The target was a type II bacterial toxin-antitoxin system ParE-like toxin domain-containing protein: MKIFQMMRFKNYAKKLPRHFQQVVLDAVEDIMANPDAGELKKGDLAGFRVHKFTMGRQLILMAYKVENDSLVLYQAGPHENFYKNLKRYLKEIGG

The starting nanobody, numbered sequentially along its chain, was: EVQLVESGGGLVEAGGSLRLSCVASGLTVSKYAMAWFRQVPGQEREFVSHISGIFGSTYYADSVKGRFTISRDNAKNAMYLQMNELKPDDTAVYYCAARQRGGGSGLYEESFAFWGQGTQVTVSS

Predicted starting complex, target first:
Amino acid sequence: MKIFQMMRFKNYAKKLPRHFQQVVLDAVEDIMANPDAGELKKGDLAGFRVHKFTMGRQLILMAYKVENDSLVLYQAGPHENFYKNLKRYLKEIGG
Amino acid sequence: EVQLVESGGGLVEAGGSLRLSCVASGLTVSKYAMAWFRQVPGQEREFVSHISGIFGSTYYADSVKGRFTISRDNAKNAMYLQMNELKPDDTAVYYCAARQRGGGSGLYEESFAFWGQGTQVTVSS
């Protein structure tokens, strides 16, 4: 399975402290092992799945798509404003 | 059934080296995040080092960074901890641990579902 990182996801991960980068990496590996683990979204976000994991004391959401044999990582971050931020991002990149 | 078996502990003089081994069965080492922890009697288990599953990315506690190296041998289904420049403060029982799929943060004891029985490392001054 091939993995692609959209720029917003890549920048988020790059800015994390190194120990949290390991946590995000573990979450990515979880979806690689089971791509259907994330909740399938509807409406404006049709085709996206969102996986939830804990990083420190905080719940983190990770939005991704599975396209053919590829995993495409779009965004990660806390639940607050997550979907609003994701919808804005998708408009910016011309979706 | 998952089993993790540590070996390679022993008595060593300060400044010396040891290599710990963790041989796994019922689990493929290269597919699971794994870690080394250590424990001194009367204290909580202390994180030492972590290696991610598929990507093999490594991370070290500050107290061991530059002295310890975590690695894997996929053919032997084993994880290793090379410990150099050992100090008396490194004396502890060392445990290997493996993360369960879908777990939380990877550096805390509760994020790991599978544990070995431990191997004693004693560093004399």
């Amino acid at each position: 399975m091939k993995i692609f990182q959209m720029m917003r996801f890549k920048n988020y991960a790059k800015k994390l402290p190194r120990h949290f980068q390991q946590v995000v990496l573990d979450a990515v590996e979880d979806i690689m092992a089971n791509p259907d683990a994330g909740e399938l979204k509807k409406g404006d976000l049709a085709g996206f799945r969102v996986h939830k994991f804990t990083m420190g004391r905080q719940l983190i959401l990770m939005a991704y798509k599975v396209e053919n044999d590829s995993l495409v990582l779009y965004q990660a971050g806390p639940h607050e404003n997550f979907y609003k931020n994701l919808k804005r991002y998708l408009k910016e990149i011309g979706g | 059934e998952v089993q993790l078996v540590e070996s390679g502990g022993g008595l060593v003089e300060a400044g010396g080296s040891l290599r710990l081994s963790c041989v796994a069965s019922g689990l493929t080492v290269s597919k699971y995040a794994m870690a080394w922890f250590r424990q001194v009697p009367g204290q909580e288990r202390e994180f030492v080092s972590h290696i991610s599953g598929i990507f093999g990315s490594t991370y070290y506690a500050d107290s061991v960074k530059g002295r310890f190296t975590i690695s894997r041998d996929n053919a032997k289904n084993a994880m290793y901890l090379q410990m150099n420049e050992l100090k008396p403060d490194d004396t502890a029982v060392y445990y290997c641990a493996a993360r369960q799929r879908g777990g939380g943060s990877g550096l805390y004891e509760e994020s790991f579902a599978f544990w070995g029985q431990g191997t004693q490392v004693t560093v004399s001054s």

All structures and binding effects were computed, not measured.

The first round changed G to N at position 102 in the binder's CDR3, where the backbone hydrogen-bonded to target D30. The substitution left the nanobody an equally good predicted binder, and the parent was kept. N102 retained the bond and also rested against D30, apparently to little benefit.

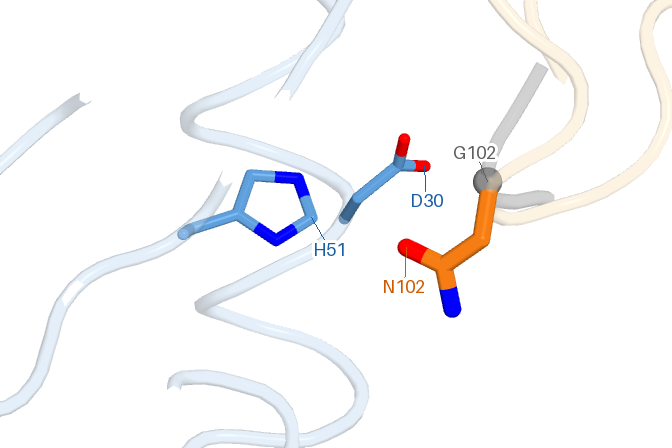
G to N at position 102, with the old residue in gray, the new one in orange and target D30 and H51 in blue. Each close-up shows one of several predicted models, with close polar atoms joined by dashes; the discussion ignores those that don't recur across predictions.

Round 2 changed F to Y at position 55 and Y to S at position 59, both in CDR2. F55 had nestled against target I3, L25, V28, E29 and M32, and Y59 against R18, H19 and Q22. Basically, the pair pushed predicted binding sharply downward. No reliable pose emerged. A hydroxyl may have suited the largely hydrophobic patch poorly, or serine may have been too small to replace the ring.

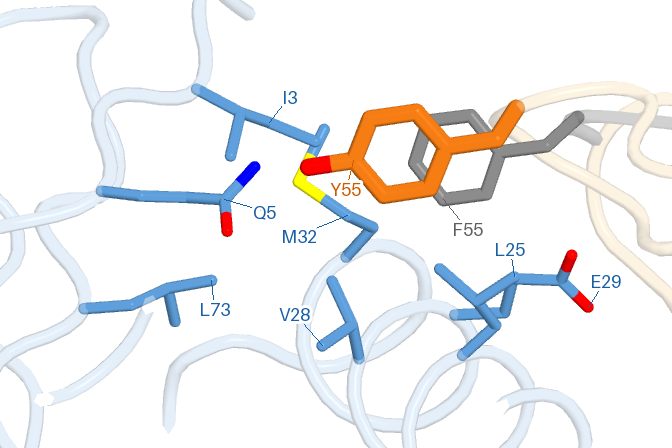
F to Y at position 55, among target residues including I3, L25 and M32.

Round 3 combined A to N at position 33, F to Y at position 55, and G to K at positions 102 and 103. A33 had grazed target D26, F55 had covered the hydrophobic patch, and both glycines had lain by target D30. The prediction was a large regression from the parent. The complex could not be modelled with confidence. Y55 was again a suspect, though it was never tested alone.

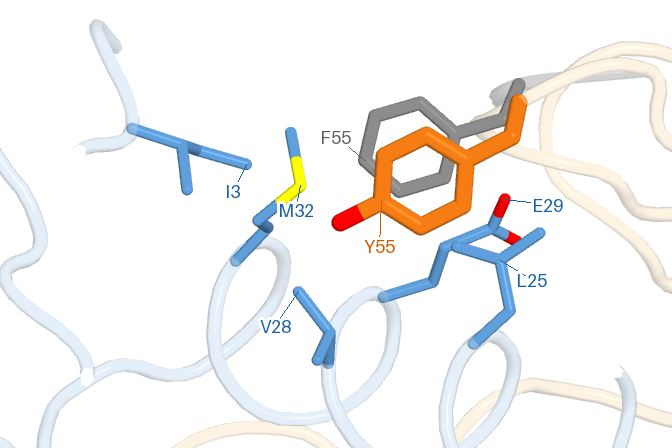
F to Y at position 55, laid onto the parent's pose near target I3, L25 and M32.

Round 4 changed H to L at position 50, G to D at position 53, R to K at position 99 and L to A at position 107. H50 had hydrogen-bonded to target Q22 and D26, and the G53 backbone to target E29. R99 had formed salt bridges with target D26 and D30, while L107 touched target H19. The set left a far weaker predicted binder, with no dependable pose. Lost hydrogen bonds or repulsion between D53 and target E29 could have contributed.

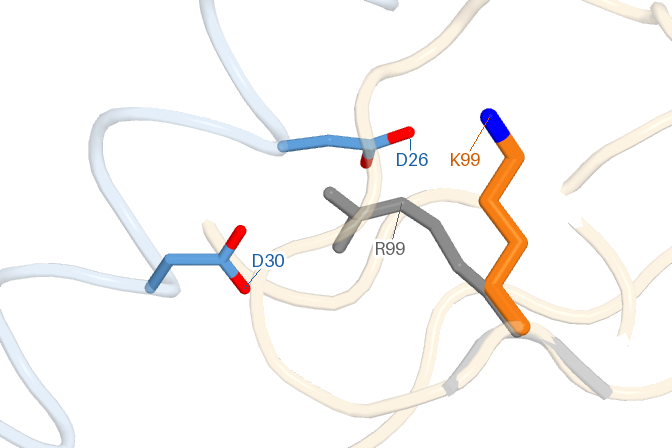
R to K at position 99, laid onto the parent's pose beside target D26 and D30.

Round 5 changed G to A at position 53, whose backbone bonded to target E29, and S to G at position 105, which touched target V23. The pair pushed predicted binding upward, and the variant became the parent. A53 kept its bond, and G105 made a backbone-to-backbone hydrogen bond with target T54. Binder S52 gained a bond to E29, while F55 lost target V28. Glycine's flexibility may have helped CDR3 settle, or alanine may have steadied CDR2.

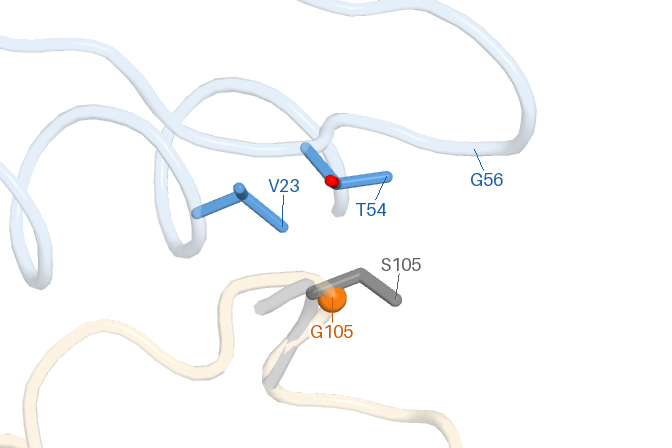
S to G at position 105, with target V23, T54 and G56.

Round 6 changed S to G at position 52, I to L at position 54, Y to F at position 59 and L to I at position 107. Between them, S52 and I54 had contacted target L25, E29 and M32, and Y59 and L107 had covered target R18, H19 and Q22. The computed result was a steep regression from the parent. No trustworthy pose was available to explain it, although glycine removed the hydroxyl that had bonded to E29.

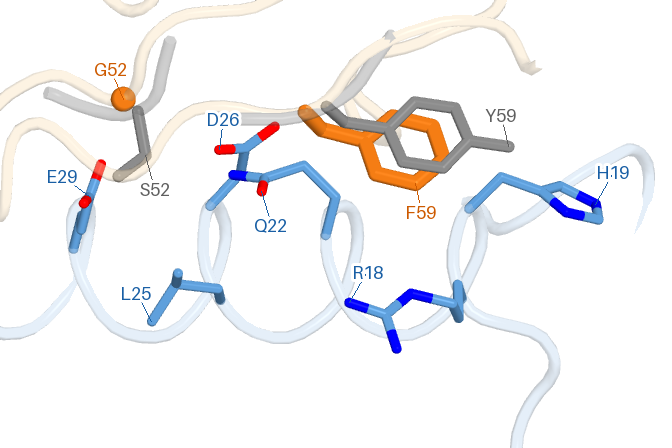
Y to F at position 59 and S to G at position 52, with target residues including R18, Q22 and E29.

Round 7 changed only Y to L at position 59, where the ring lay against target R18, H19 and Q22. This left a stronger predicted binder and was carried forward. L59 kept the same partners, and binder R101 gained packing against target D30. The site evidently did not need a ring, and the smaller aliphatic side chain may have fitted the helix better.

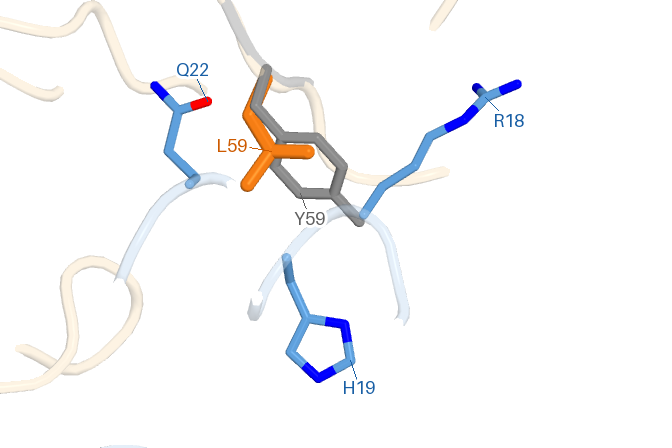
Y to L at position 59, against target R18, H19 and Q22.

Round 8 changed G to A at position 56 and G to S at position 104, which had only brushed target E29 and T54, respectively. Basically, the pair pushed modelled binding upward, and both were kept. The contacts stayed marginal and did not explain the gain. Replacing glycines may have stiffened the loops.

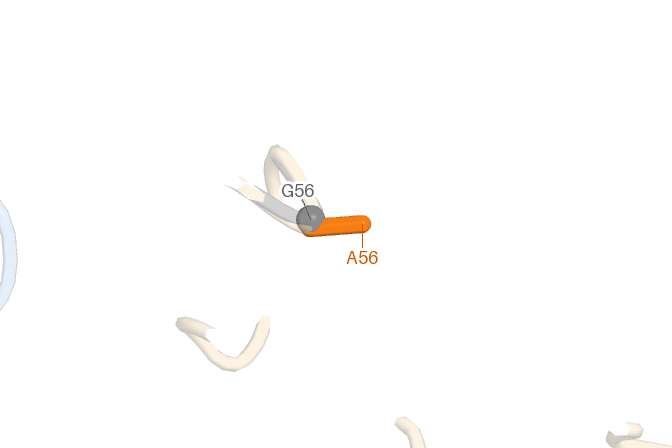
G to A at position 56, with no target residue close enough to draw.

Round 9 changed A to H at position 33 in CDR1, along with G to S at position 103, L to F at position 107 and F to Y at position 112 in CDR3. A33 had grazed target D26 and L107 had touched target H19, while the others had no stable partner. The prediction was a large improvement on the parent, and all four were adopted.

H33 packed against target D26 and E29 and hydrogen-bonded to D30 and the D26 backbone. F107 spread across target H19, Q22 and V23, whereas S103 only skimmed D30 and Y112 stayed unengaged. Binder S104 gained contacts with target D26, A27 and D30, though binder S57 and R99 lost some of theirs. The rings at 33 and 107 probably filled space along the helix, but this round could not apportion the credit.

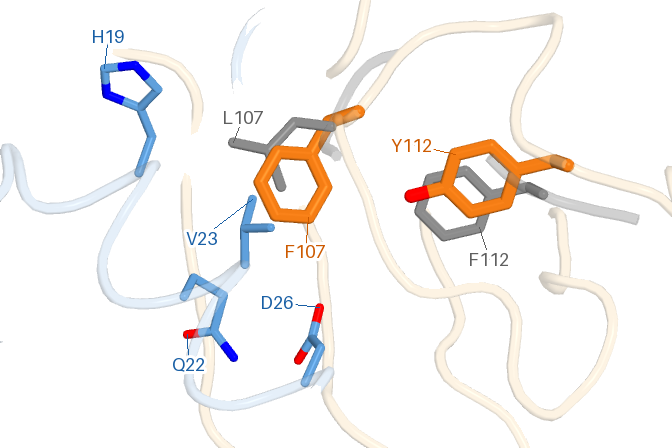
L to F at position 107 and F to Y at position 112, with target H19, Q22, V23 and D26.

Round 10 changed S to I at position 52, which bonded to target E29, and L to F at position 59, which lay on target R18, H19 and Q22. The pair left a much weaker predicted binder that could not be placed reliably. Isoleucine's side chain could not donate serine's hydrogen bond, and either larger residue may have crowded the helix.

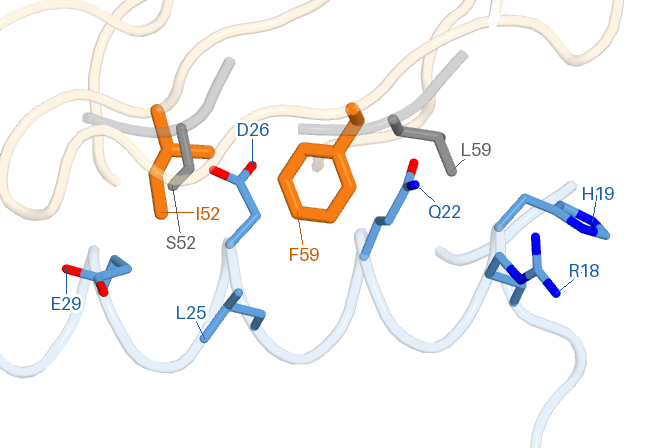
L to F at position 59 and S to I at position 52, with target residues including H19, Q22 and E29.

Round 11 changed Q to R at position 100, a CDR3 residue with no lasting target contact. This pushed predicted binding essentially nowhere and was not kept. R100 found no partner either, so the added charge probably went unused.

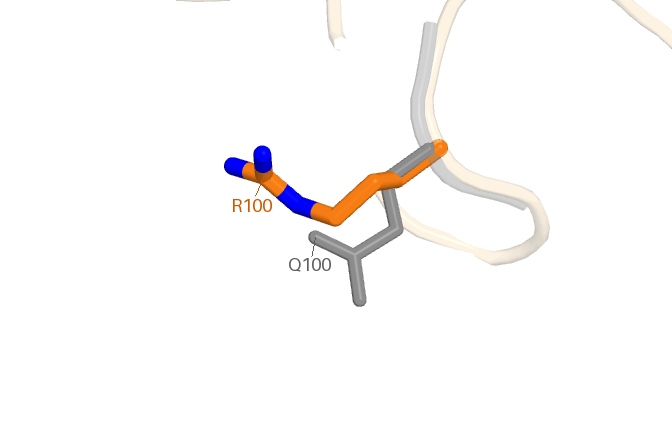
Q to R at position 100, with no target residue near enough to show.

Round 12 changed E to P at position 109, also without a steady partner. The prediction showed no real change from the parent, which stayed in place. P109 remained unengaged, while binder R99 gained a salt bridge to target D26 and binder S104 lost its packing there. The loop seemed to tolerate proline.

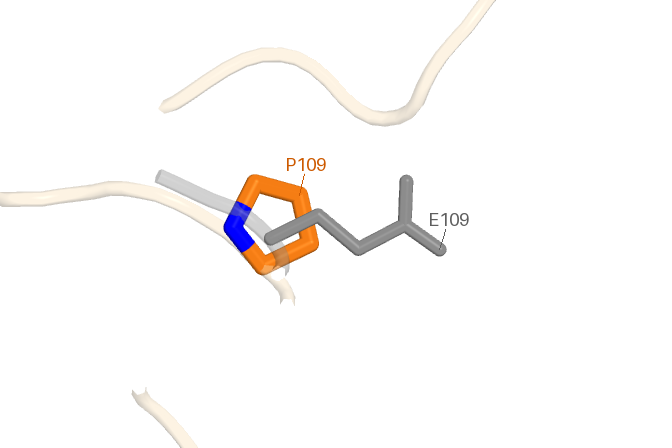
E to P at position 109, with no target residue in drawing range.

Round 13 changed H to T at position 33, where the ring engaged target D26, E29 and D30. That alone left a far weaker predicted binder. T33 made only a hydrogen bond to D26, binder H50 lost its bond to that residue, and binder S104 lost its packing. New contacts from binder R99 and G102 did not compensate. Threonine was probably too short to span the acidic patch.

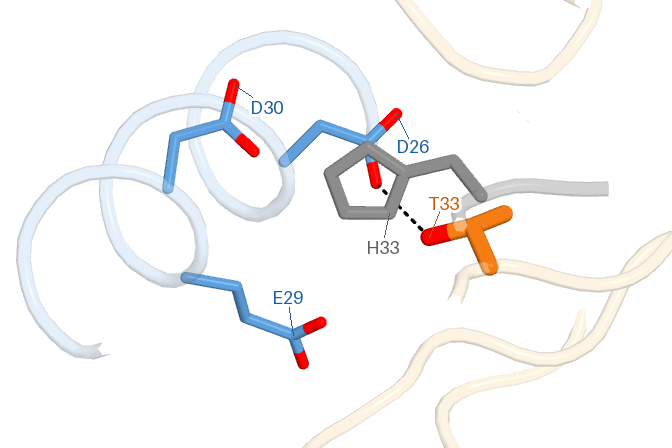
H to T at position 33, facing target D26, E29 and D30.

Round 14 changed H to N at position 33, on that acidic patch, and Y to D at position 108, which leaned on target R57. Together they pushed predicted binding steeply downward. N33 hardly reached target D26 and E29, D108 had no stable contact, and binder H50 and S104 lost interactions. Given round 13, losing histidine was a likely cause.

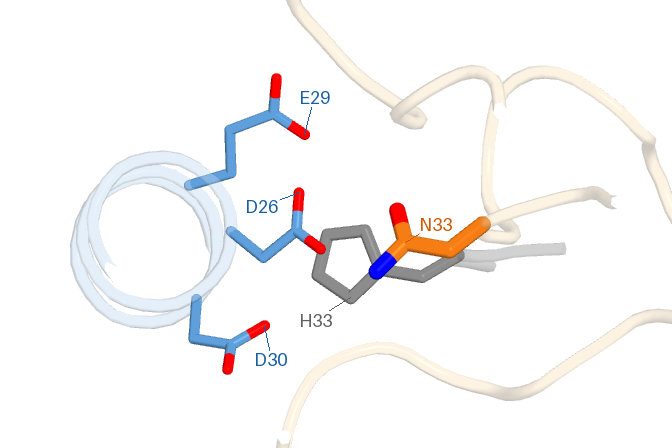
H to N at position 33, beside target D26, E29 and D30.

Round 15 changed H to N at position 50, which bonded to target Q22 and D26, and Y to H at position 108, which touched target R57. The computed outcome was a large regression from the parent, with no convincing pose. Asparagine may have been unable to bridge Q22 and D26, though the substitutions were not separated.

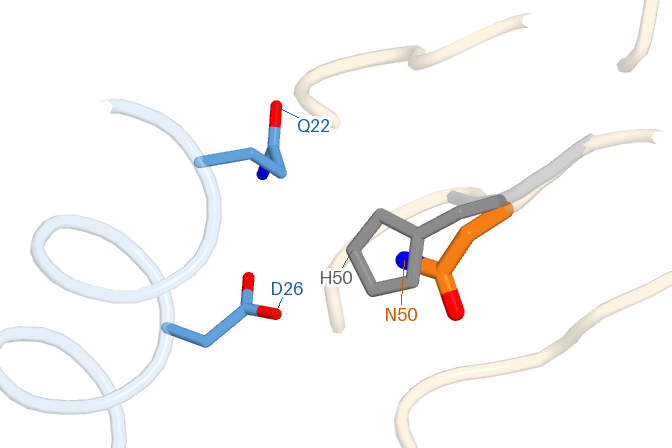
H to N at position 50, laid onto the parent's pose near target Q22 and D26.

Round 16 changed only Y to E at position 108, against target R57. It left a roughly equally good predicted binder, so the parent stood. E108 formed no steady salt bridge despite its complementary charge. Binder S104 lost its contacts, while R99 paired with target D26. The tyrosine thus seemed dispensable, pointing to the histidines as the likelier causes in rounds 14 and 15.

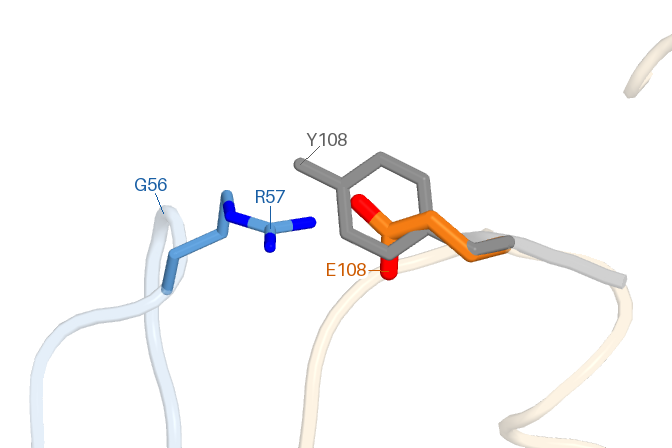
Y to E at position 108, with target G56 and R57.

Round 17 changed S to R at position 52 and A to K at position 53, both hydrogen-bonded to target E29. Basically, the pair pushed predicted binding far downward. R52 formed salt bridges with target D26 and E29, but the pose shifted, K53 scarcely met E29, and binder H33 lost its hold on D26 and D30. The long side chains probably displaced a better arrangement.

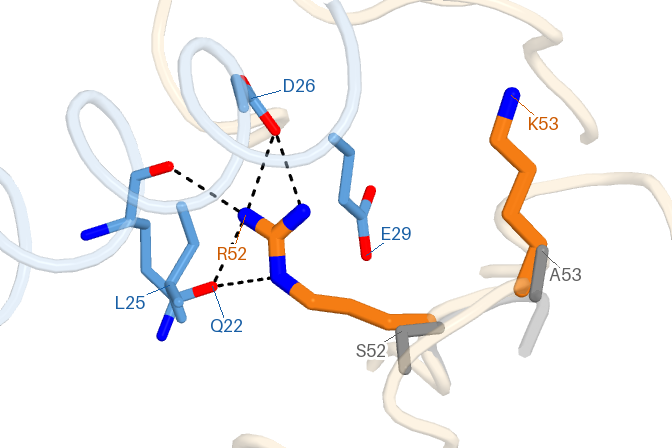
S to R at position 52 and A to K at position 53, with the parent laid onto the new pose near target Q22, L25, D26 and E29.

The best design came from round 9, included the substitutions of rounds 5, 7 and 8, and was predicted to bind far better than the start: EVQLVESGGGLVEAGGSLRLSCVASGLTVSKYHMAWFRQVPGQEREFVSHISAIFASTLYADSVKGRFTISRDNAKNAMYLQMNELKPDDTAVYYCAARQRGSSGGFYEESYAFWGQGTQVTVSS

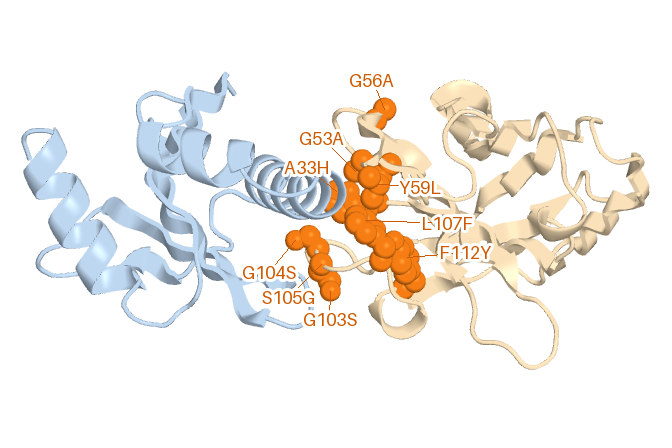
The final complex, with the target in pale blue, the binder in pale orange and side chains differing from the start as orange spheres.

Overall, the predictions favored a close fit along the target's helical face from R18 to M32. Target Q22, D26, E29 and D30 were best met by hydrogen bonds from binder H33, the most clearly supported, together with H50, S52, S104 and the CDR2 backbone. Hydrophobic binder residues flanked these: I54 and F55 near target M32, and an aliphatic L59 and aromatic F107 near target H19. Binder positions 100, 102, 108 and 109 each tolerated a substitution without gain. The predictions disfavored shortening H33 and, on the evidence of combined substitutions only, replacing H50, adding a hydroxyl at position 55 or putting bulky residues at 52 and 53, even with charges that complemented the target.